Mutating a nanobody against a peptide ABC transporter substrate-binding protein

The starting design is a 124-residue nanobody (VHH) with no reliably predicted position on its target, a peptide ABC transporter substrate-binding protein from Gammaproteobacteria.

Target sequence, possibly a single domain: MISESDWKKFKKIREKALDKFCSLALEDIQEALNKKDADAHSRYLYVYKIVENNDKRLSLIFDDYRRSKARIQLALMVSSDLVDEQDLNVLSDDLQEFIAKNG

Starting nanobody: QVQLVESGGGLVQAGDSLTLSCAASGRTVRDLAVGWFRQHPGKEREFVASIVGEGGFTYYADSVKGRFTISRDDVKNMVYLQMNSLKPEDTAVYYCAASERLPLKLTARYIDYWGQGTQVTVSS

In silico complex, binder last:
């Protein structure tokens, strides 16, 4: 069960993690578009697949935003390299210990 | 869950050719970015080649460009690395690797699945 203090910090961490996730996906799309030596149909399909695969990953990490899921979701964000260490250091010792074991 | 199994490694002489195979299960290789990394003794794994996307977009490390060719068989769910004009410097454990993120350039941080590796030894 997440404390109210950790919940408030988690909400901010989640917002930053989602932005980082989407920014990385947009970089991959830009790189695919810049592959000018491939035909347009192939580039179109590659971009489609990037979006499709990342939408599935986004769903697994971020969907069902609620207090009961926060600890598990934070662990997924950490294992996905979406969270700065300094933001983790301000969480309760209990939550940091959970993340260290599961993240 | 995805499993990757490498085969085809061995001992060869400089100038020889060798083909590595990577058998994938759990997901179709068309839906992943798949590639090869290699690890020289005492070194970290380094990128060799990747193949990604419907059109089979390839990317190669400079050290192997022109000598190595990556290819994919979507029906057999296999990825291959054809290694020609082998040099003693190519001696390493070669790992098949895959990413669900689908980057054009694979890095170790993006890899979701690793194979166990296959040894390639090139004698002079």
């Amino acid at each position: 069960m997440i404390s109210e203090s950790d919940w408030k910090k988690f909400k901010k961490i989640r917002e930053k993690a989602l932005d980082k996730f989407c920014s990385l996906a947009l970089e991959d799309i830009q790189e695919a578009l810049n592959k000018k030596d491939a035909d347009a149909h192939s580039r179109y399909l590659y971009v489609y697949k990037i979006v499709e695969n990342n939408d599935k990953r986004l769903s697994l990490i971020f969907d069902d935003y609620r207090r009961s899921k926060a600890r598990i979701q934070l662990a997924l964000m950490v294992s996905s390299d979406l969270v700065d260490e300094q933001d983790l250091n301000v969480l309760s010792d209990d939550l940091q210990e959970f993340i260290a074991k599961n993240g | 869950q995805v499993q990757l199994v490498e085969s085809g490694g061995g001992l060869v002489q400089a100038g020889d050719s060798l083909t590595l195979s990577c058998a994938a299960s759990g997901r179709t290789v068309r839906d992943l970015a798949v590639g090869w990394f290699r690890q020289h003794p005492g070194k970290e794994r380094e990128f060799v080649a990747s193949i990604v996307g419907e059109g089979g977009f390839t990317y190669y490390a400079d050290s192997v460009k022109g000598r190595f060719t990556i290819s994919r068989d979507d029906v057999k769910n296999m990825v291959y690395l054809q290694m020609n004009s082998l040099k003693p410097e190519d001696t390493a454990v070669y790992y098949c690797a895959a990413s669900e993120r689908l980057p054009l350039k694979l890095t170790a941080r993006y890899i979701d699945y690793w194979g166990q590796g296959t040894q390639v030894t090139v004698s002079s």

All structures and binding changes here are computed, not measured in a laboratory. Residues are numbered sequentially along each chain, without an antibody numbering scheme. Each step mutates the parent, meaning the best nanobody so far.

1. Would P to I at position 103, in CDR3, be expected to raise or lower binding? Lower it, most likely. Neither version settles convincingly on the target, so no contacts explain the decline. The parent keeps P103.

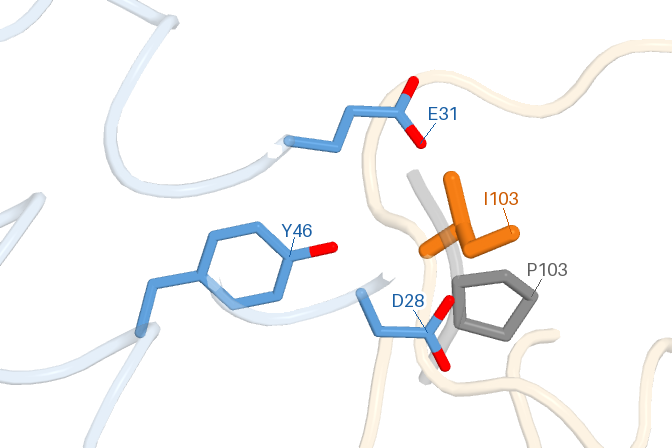
P to I at position 103 is shown with target D28, E31 and Y46, with the old side chain gray, the new one orange and target residues blue. Each close-up shows one of several predicted models, with close polar atoms joined by dashes; the discussion ignores those that don't recur across predictions.

2. How does P to H at position 103 look for binding? Promising: predicted binding improves. The nanobody now takes up a defined position, with H103 grazing the target's helical residues D28, E31 and Y46. Such light contact suggests an effect on loop shape, which rigid proline and branched isoleucine may both restrict. H103 is carried forward.

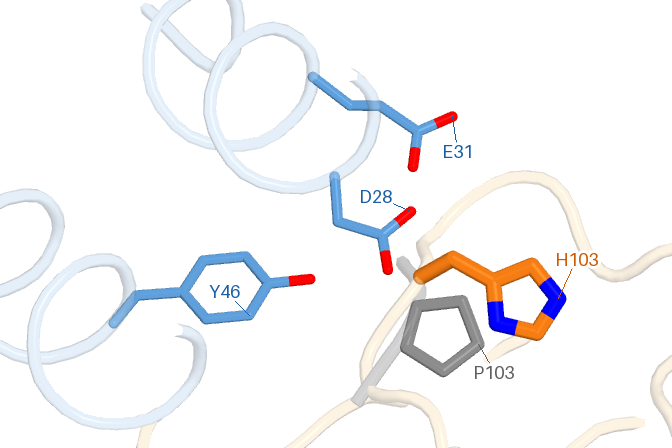
P to H at position 103 is shown with target D28, E31 and Y46.

3. Should the combination of F to I at position 57, L to V at position 102 and Y to L at position 110 be avoided? Yes, predicted binding drops sharply. In the parent, F57 in CDR2 rests against target K35, A38, S42 and Y46. In CDR3, L102 meets target K49 and forms a backbone hydrogen bond to target Y46, while Y110 covers target L24. The smaller replacements may fill these sites poorly, but the loss of reliable docking cannot be assigned to any one. The parent stays.

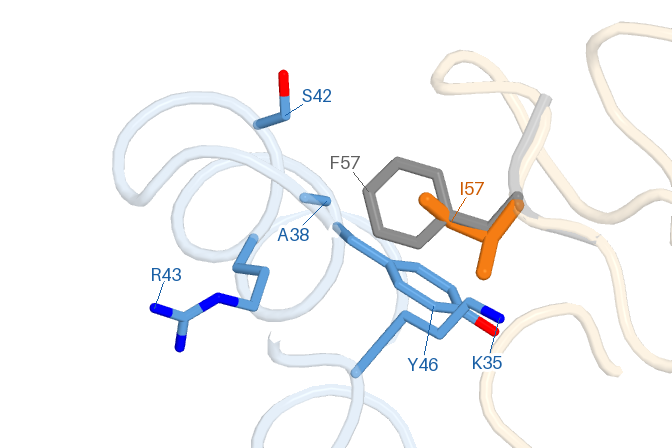
F to I at position 57 is overlaid on the parent's pose, with target K35, A38, S42, R43 and Y46.

4. If we introduce T to R at position 58, L to Q at position 102 and L to P at position 104, should we expect improvement? No, expect a steep decline. The parent's T58, L102 and L104 make backbone hydrogen bonds to target K35, Y46 and E31, respectively, whereas the variant has no dependable placement. Proline lacks a backbone NH and glutamine is more polar than leucine, either of which could contribute. None is kept.

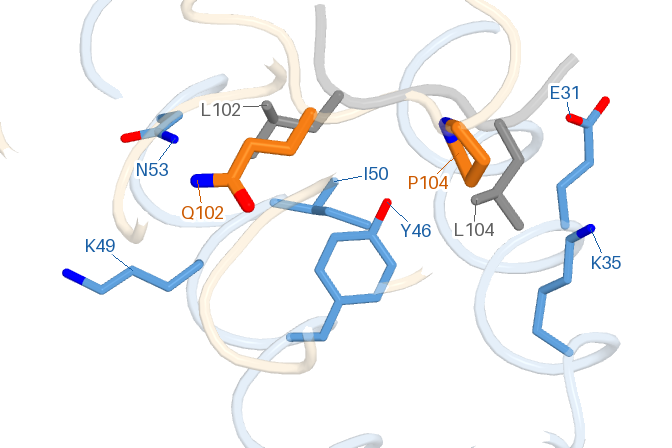
L to Q at position 102 and L to P at position 104 appear with target E31, K35, Y46, K49, I50 and N53.

5. How would you describe the impact of L to D at position 104 on binding? Strongly negative, by prediction. L104 lies against target E31 and Y46, and without it the defined interface disappears. Aspartate probably sacrifices hydrophobic packing while bringing a negative charge close to that target glutamate. L104 stays.

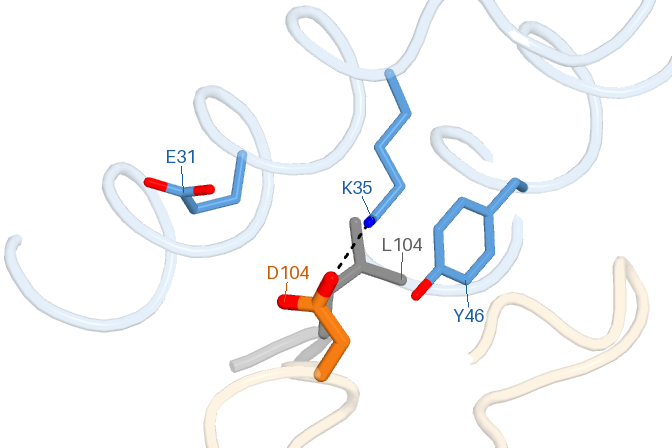
L to D at position 104 is shown with target E31, K35 and Y46.

6. Relative to the parent, would F to Y at position 57 be expected to raise or lower binding? Lower it greatly, most likely. Tyrosine adds only a hydroxyl, yet the nanobody no longer docks reliably. The site formed by target K35, A38, S42 and Y46 may lack room or a hydrogen-bond partner for that group. F57 stays.

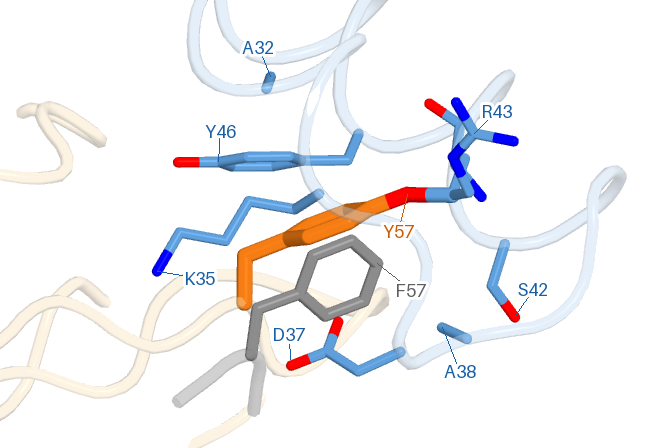
F to Y at position 57 is shown with target A32, K35, D37, A38, S42, R43 and Y46.

7. How does E to W at position 100, in CDR3, look for binding? Favorable: modelled binding improves. E100 only brushes target N53, whereas W100 lies against target F21, N53, N54 and R57 and makes a backbone hydrogen bond to that asparagine. Its broad ring plausibly suits the aromatic and arginine side chains there. Binder H103 and Y110 gain packing against target D28 and D81, respectively, although binder R101 loses its salt bridge to target E27 and its packing against target D28. W100 joins the parent.

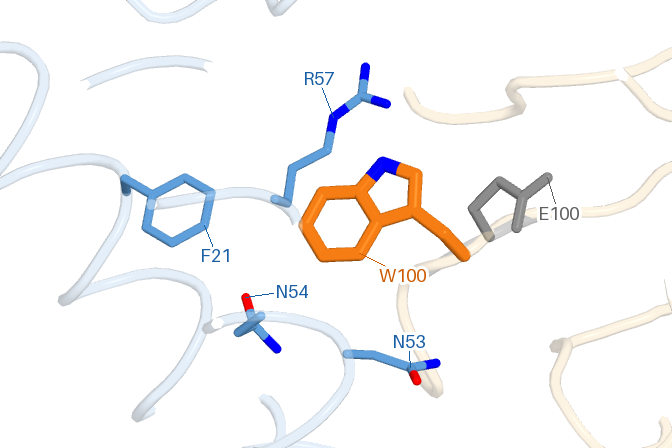
E to W at position 100 is shown with target F21, N53, N54 and R57.

8. Should D to N at position 31 with E to D at position 54 be avoided? Not necessarily; the pair is predicted to be about neutral. In CDR1, N31 preserves the backbone hydrogen bond to target N53. In CDR2, D54 skims target K49 just as E54 does. With these contacts unchanged and no clear gain, the parent stays.

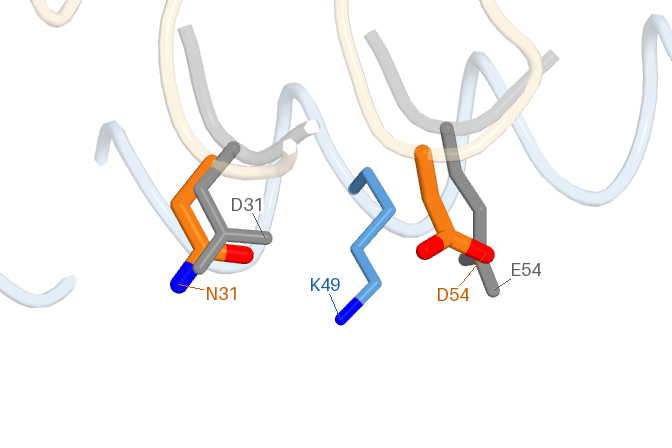
D to N at position 31 and E to D at position 54 appear with target K49.

9. If we introduce K to R at position 105 and Y to W at position 110, should we expect improvement? No, expect a decline. Binder position 105 remains in marginal contact with target E31. W110 keeps tyrosine's contact with target D81 and also reaches target L24, while binder R109 no longer sits near the like-charged target K20. These changes look helpful and do not explain the result. Neither mutation is kept.

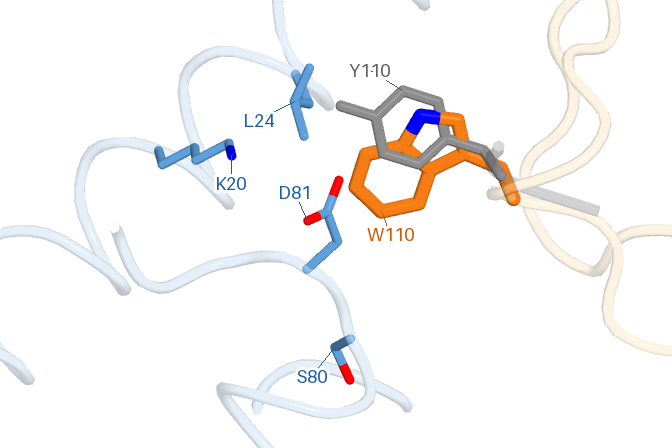
Y to W at position 110 is shown with target K20, L24, S80 and D81.

10. With W100 now present, how would you describe the impact of F to Y at position 57? Strongly negative again, in the prediction. The parent's ring still rests on target K35, A38, S42 and Y46, and the variant again has no settled position. Extra CDR3 packing apparently cannot offset the hydroxyl, so F57 stays.

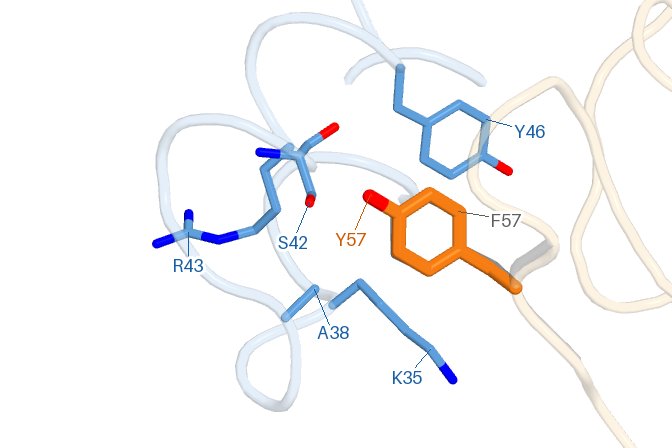
F to Y at position 57 is overlaid on the parent's pose, with target K35, A38, S42, R43 and Y46.

11. Would L to Y at position 32 with E to D at position 54 be expected to raise or lower binding? Raise it, most likely. Position 32 in CDR1 makes no lasting target contact before or after, and position 54 still only skims target K49. Elsewhere, salt bridges form from binder R101 to target E27 and from binder D112 to target R57. Binder T58 loses its hydrogen bond to target K35, and W100 releases target N53. The mutations may act indirectly by shifting the loops, though neither is tested alone. Both are carried forward.

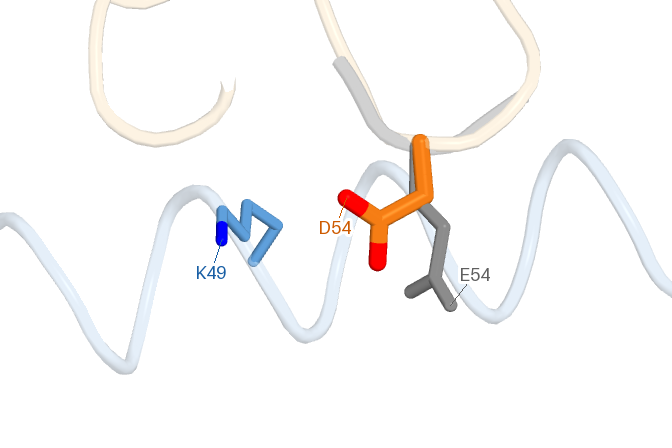
E to D at position 54 is shown with target K49.

12. How does Y to H at position 110 look for binding? Poor; predicted binding deteriorates. Y110 spans target L24 and D81, while the smaller histidine scarcely reaches the latter. Binder R101 loses its contacts with target L24 and E27, and binder L104 its packing against target E31, although W100 regains target N53 and N54. Since the tryptophan variant also falls short, tyrosine may be the best-fitting size. Y110 stays.

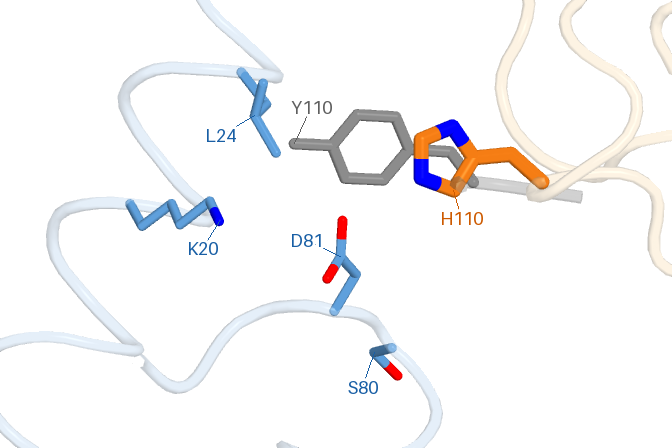
Y to H at position 110 is shown with target K20, L24, S80 and D81.

13. Should the combination of D to S at position 31, W to G at position 100 and H to A at position 103 be avoided? Yes, computed binding drops. S31 loses aspartate's salt bridge to target K49 and backbone hydrogen bond to target N53. G100 gains a backbone bond to that asparagine but gives up packing against target F21, L24, R57 and S80. A103 only grazes target D28, where histidine packs. Other contacts rearrange, and binder D112 loses its salt bridge. Reduced side-chain coverage is a plausible shared cause. The parent stays.

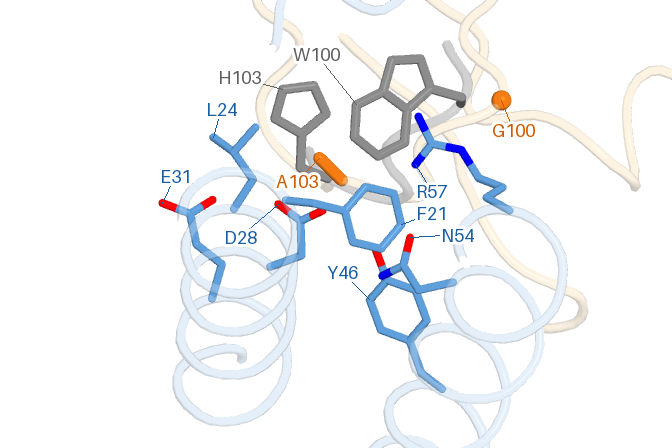
W to G at position 100 and H to A at position 103 appear with target F21, L24, D28, E31, Y46, N54 and R57.

14. If we introduce D to N at position 31, T to S at position 107 and R to K at position 109, should we expect improvement? Yes, stronger binding is expected. N31 gives up the salt bridge to target K49, but keeps the backbone bond to target N53 and now packs there too. In CDR3, position 107 still has no steady partner, and K109 preserves arginine's packing and salt bridge with target D81. These contacts do not clearly explain the gain or single out a mutation. All three are kept.

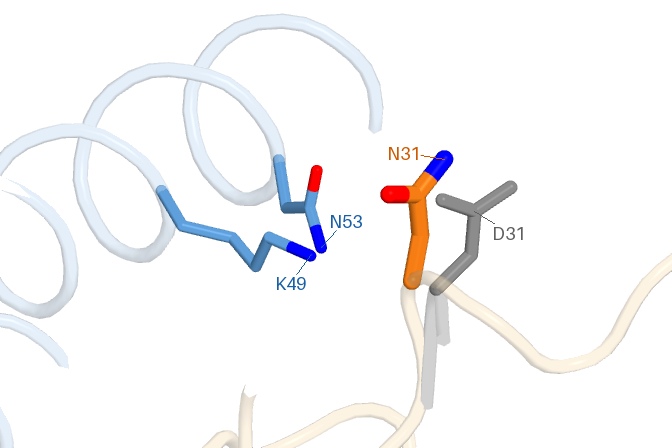
D to N at position 31 is shown with target K49 and N53.

15. How would you describe the impact of F to Q at position 57 with K to H at position 109? Severely negative, by prediction. Glutamine removes the ring that lies against target K35, A38, S42 and Y46, and mostly uncharged histidine is ill suited to a salt bridge with target D81. Either could account for the loss of a defined interface. Neither is kept.

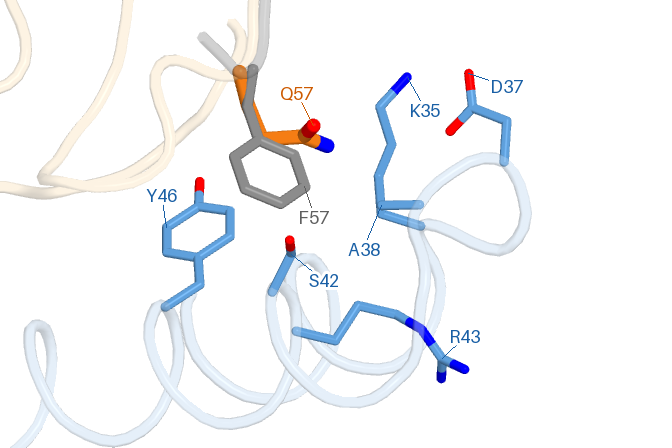
F to Q at position 57 is overlaid on the parent's pose, with target K35, D37, A38, S42, R43 and Y46.

16. Would W to E at position 100, H to I at position 103 and Y to N at position 110 together be expected to raise or lower binding? Lower it greatly, most likely. In the parent, W100 covers target F21, R57 and S80, Y110 covers target L24 and D81, and H103 makes only light contact. The variant has no reliable placement, perhaps because it loses aromatic packing while isoleucine constrains the loop. The parent stays.

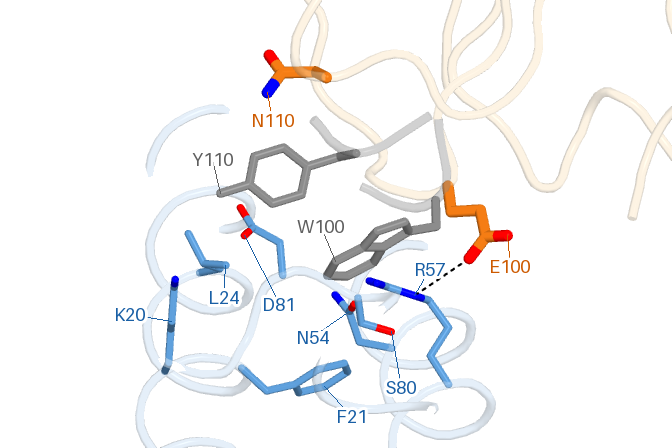
W to E at position 100 and Y to N at position 110 appear with target K20, F21, L24, N54, R57, S80 and D81.

The best design comes from step 14 and carries N31, Y32, D54, W100, H103, S107 and K109. It is predicted to bind far better than the start, with a confidently modelled interface.

Final nanobody: QVQLVESGGGLVQAGDSLTLSCAASGRTVRNYAVGWFRQHPGKEREFVASIVGDGGFTYYADSVKGRFTISRDDVKNMVYLQMNSLKPEDTAVYYCAASWRLHLKLSAKYIDYWGQGTQVTVSS

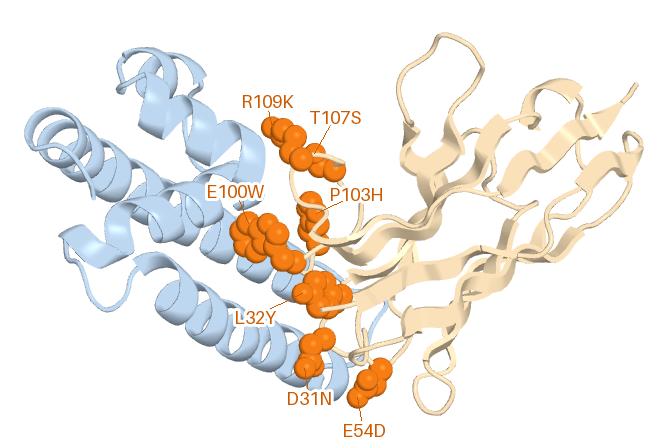
The final complex shows the target in pale blue and the binder in pale orange, with side chains that differ from the start as orange spheres.

On this largely helical site, the predictions favor a binder with well-fitted hydrophobic side chains: F57 against target K35, A38, S42 and Y46, W100 against target F21 and R57, and Y110 across target L24 and D81. Binder L102 and L104 add packing and backbone hydrogen bonds, with histidine preferred between them, while binder R30 and N31 make backbone bonds to target K49 and N53. Complementary charges complete the modelled interface, pairing R101 with target E27 and D28, K109 with target D81, D54 with target K49, and D112 with target R57.

The predictions most directly disfavor tyrosine at binder position 57, isoleucine at 103, aspartate at 104 and histidine at 110. Combined mutations also suggest caution about shrinking F57, W100 or L102, putting proline at 104, or removing the positive charge at 109.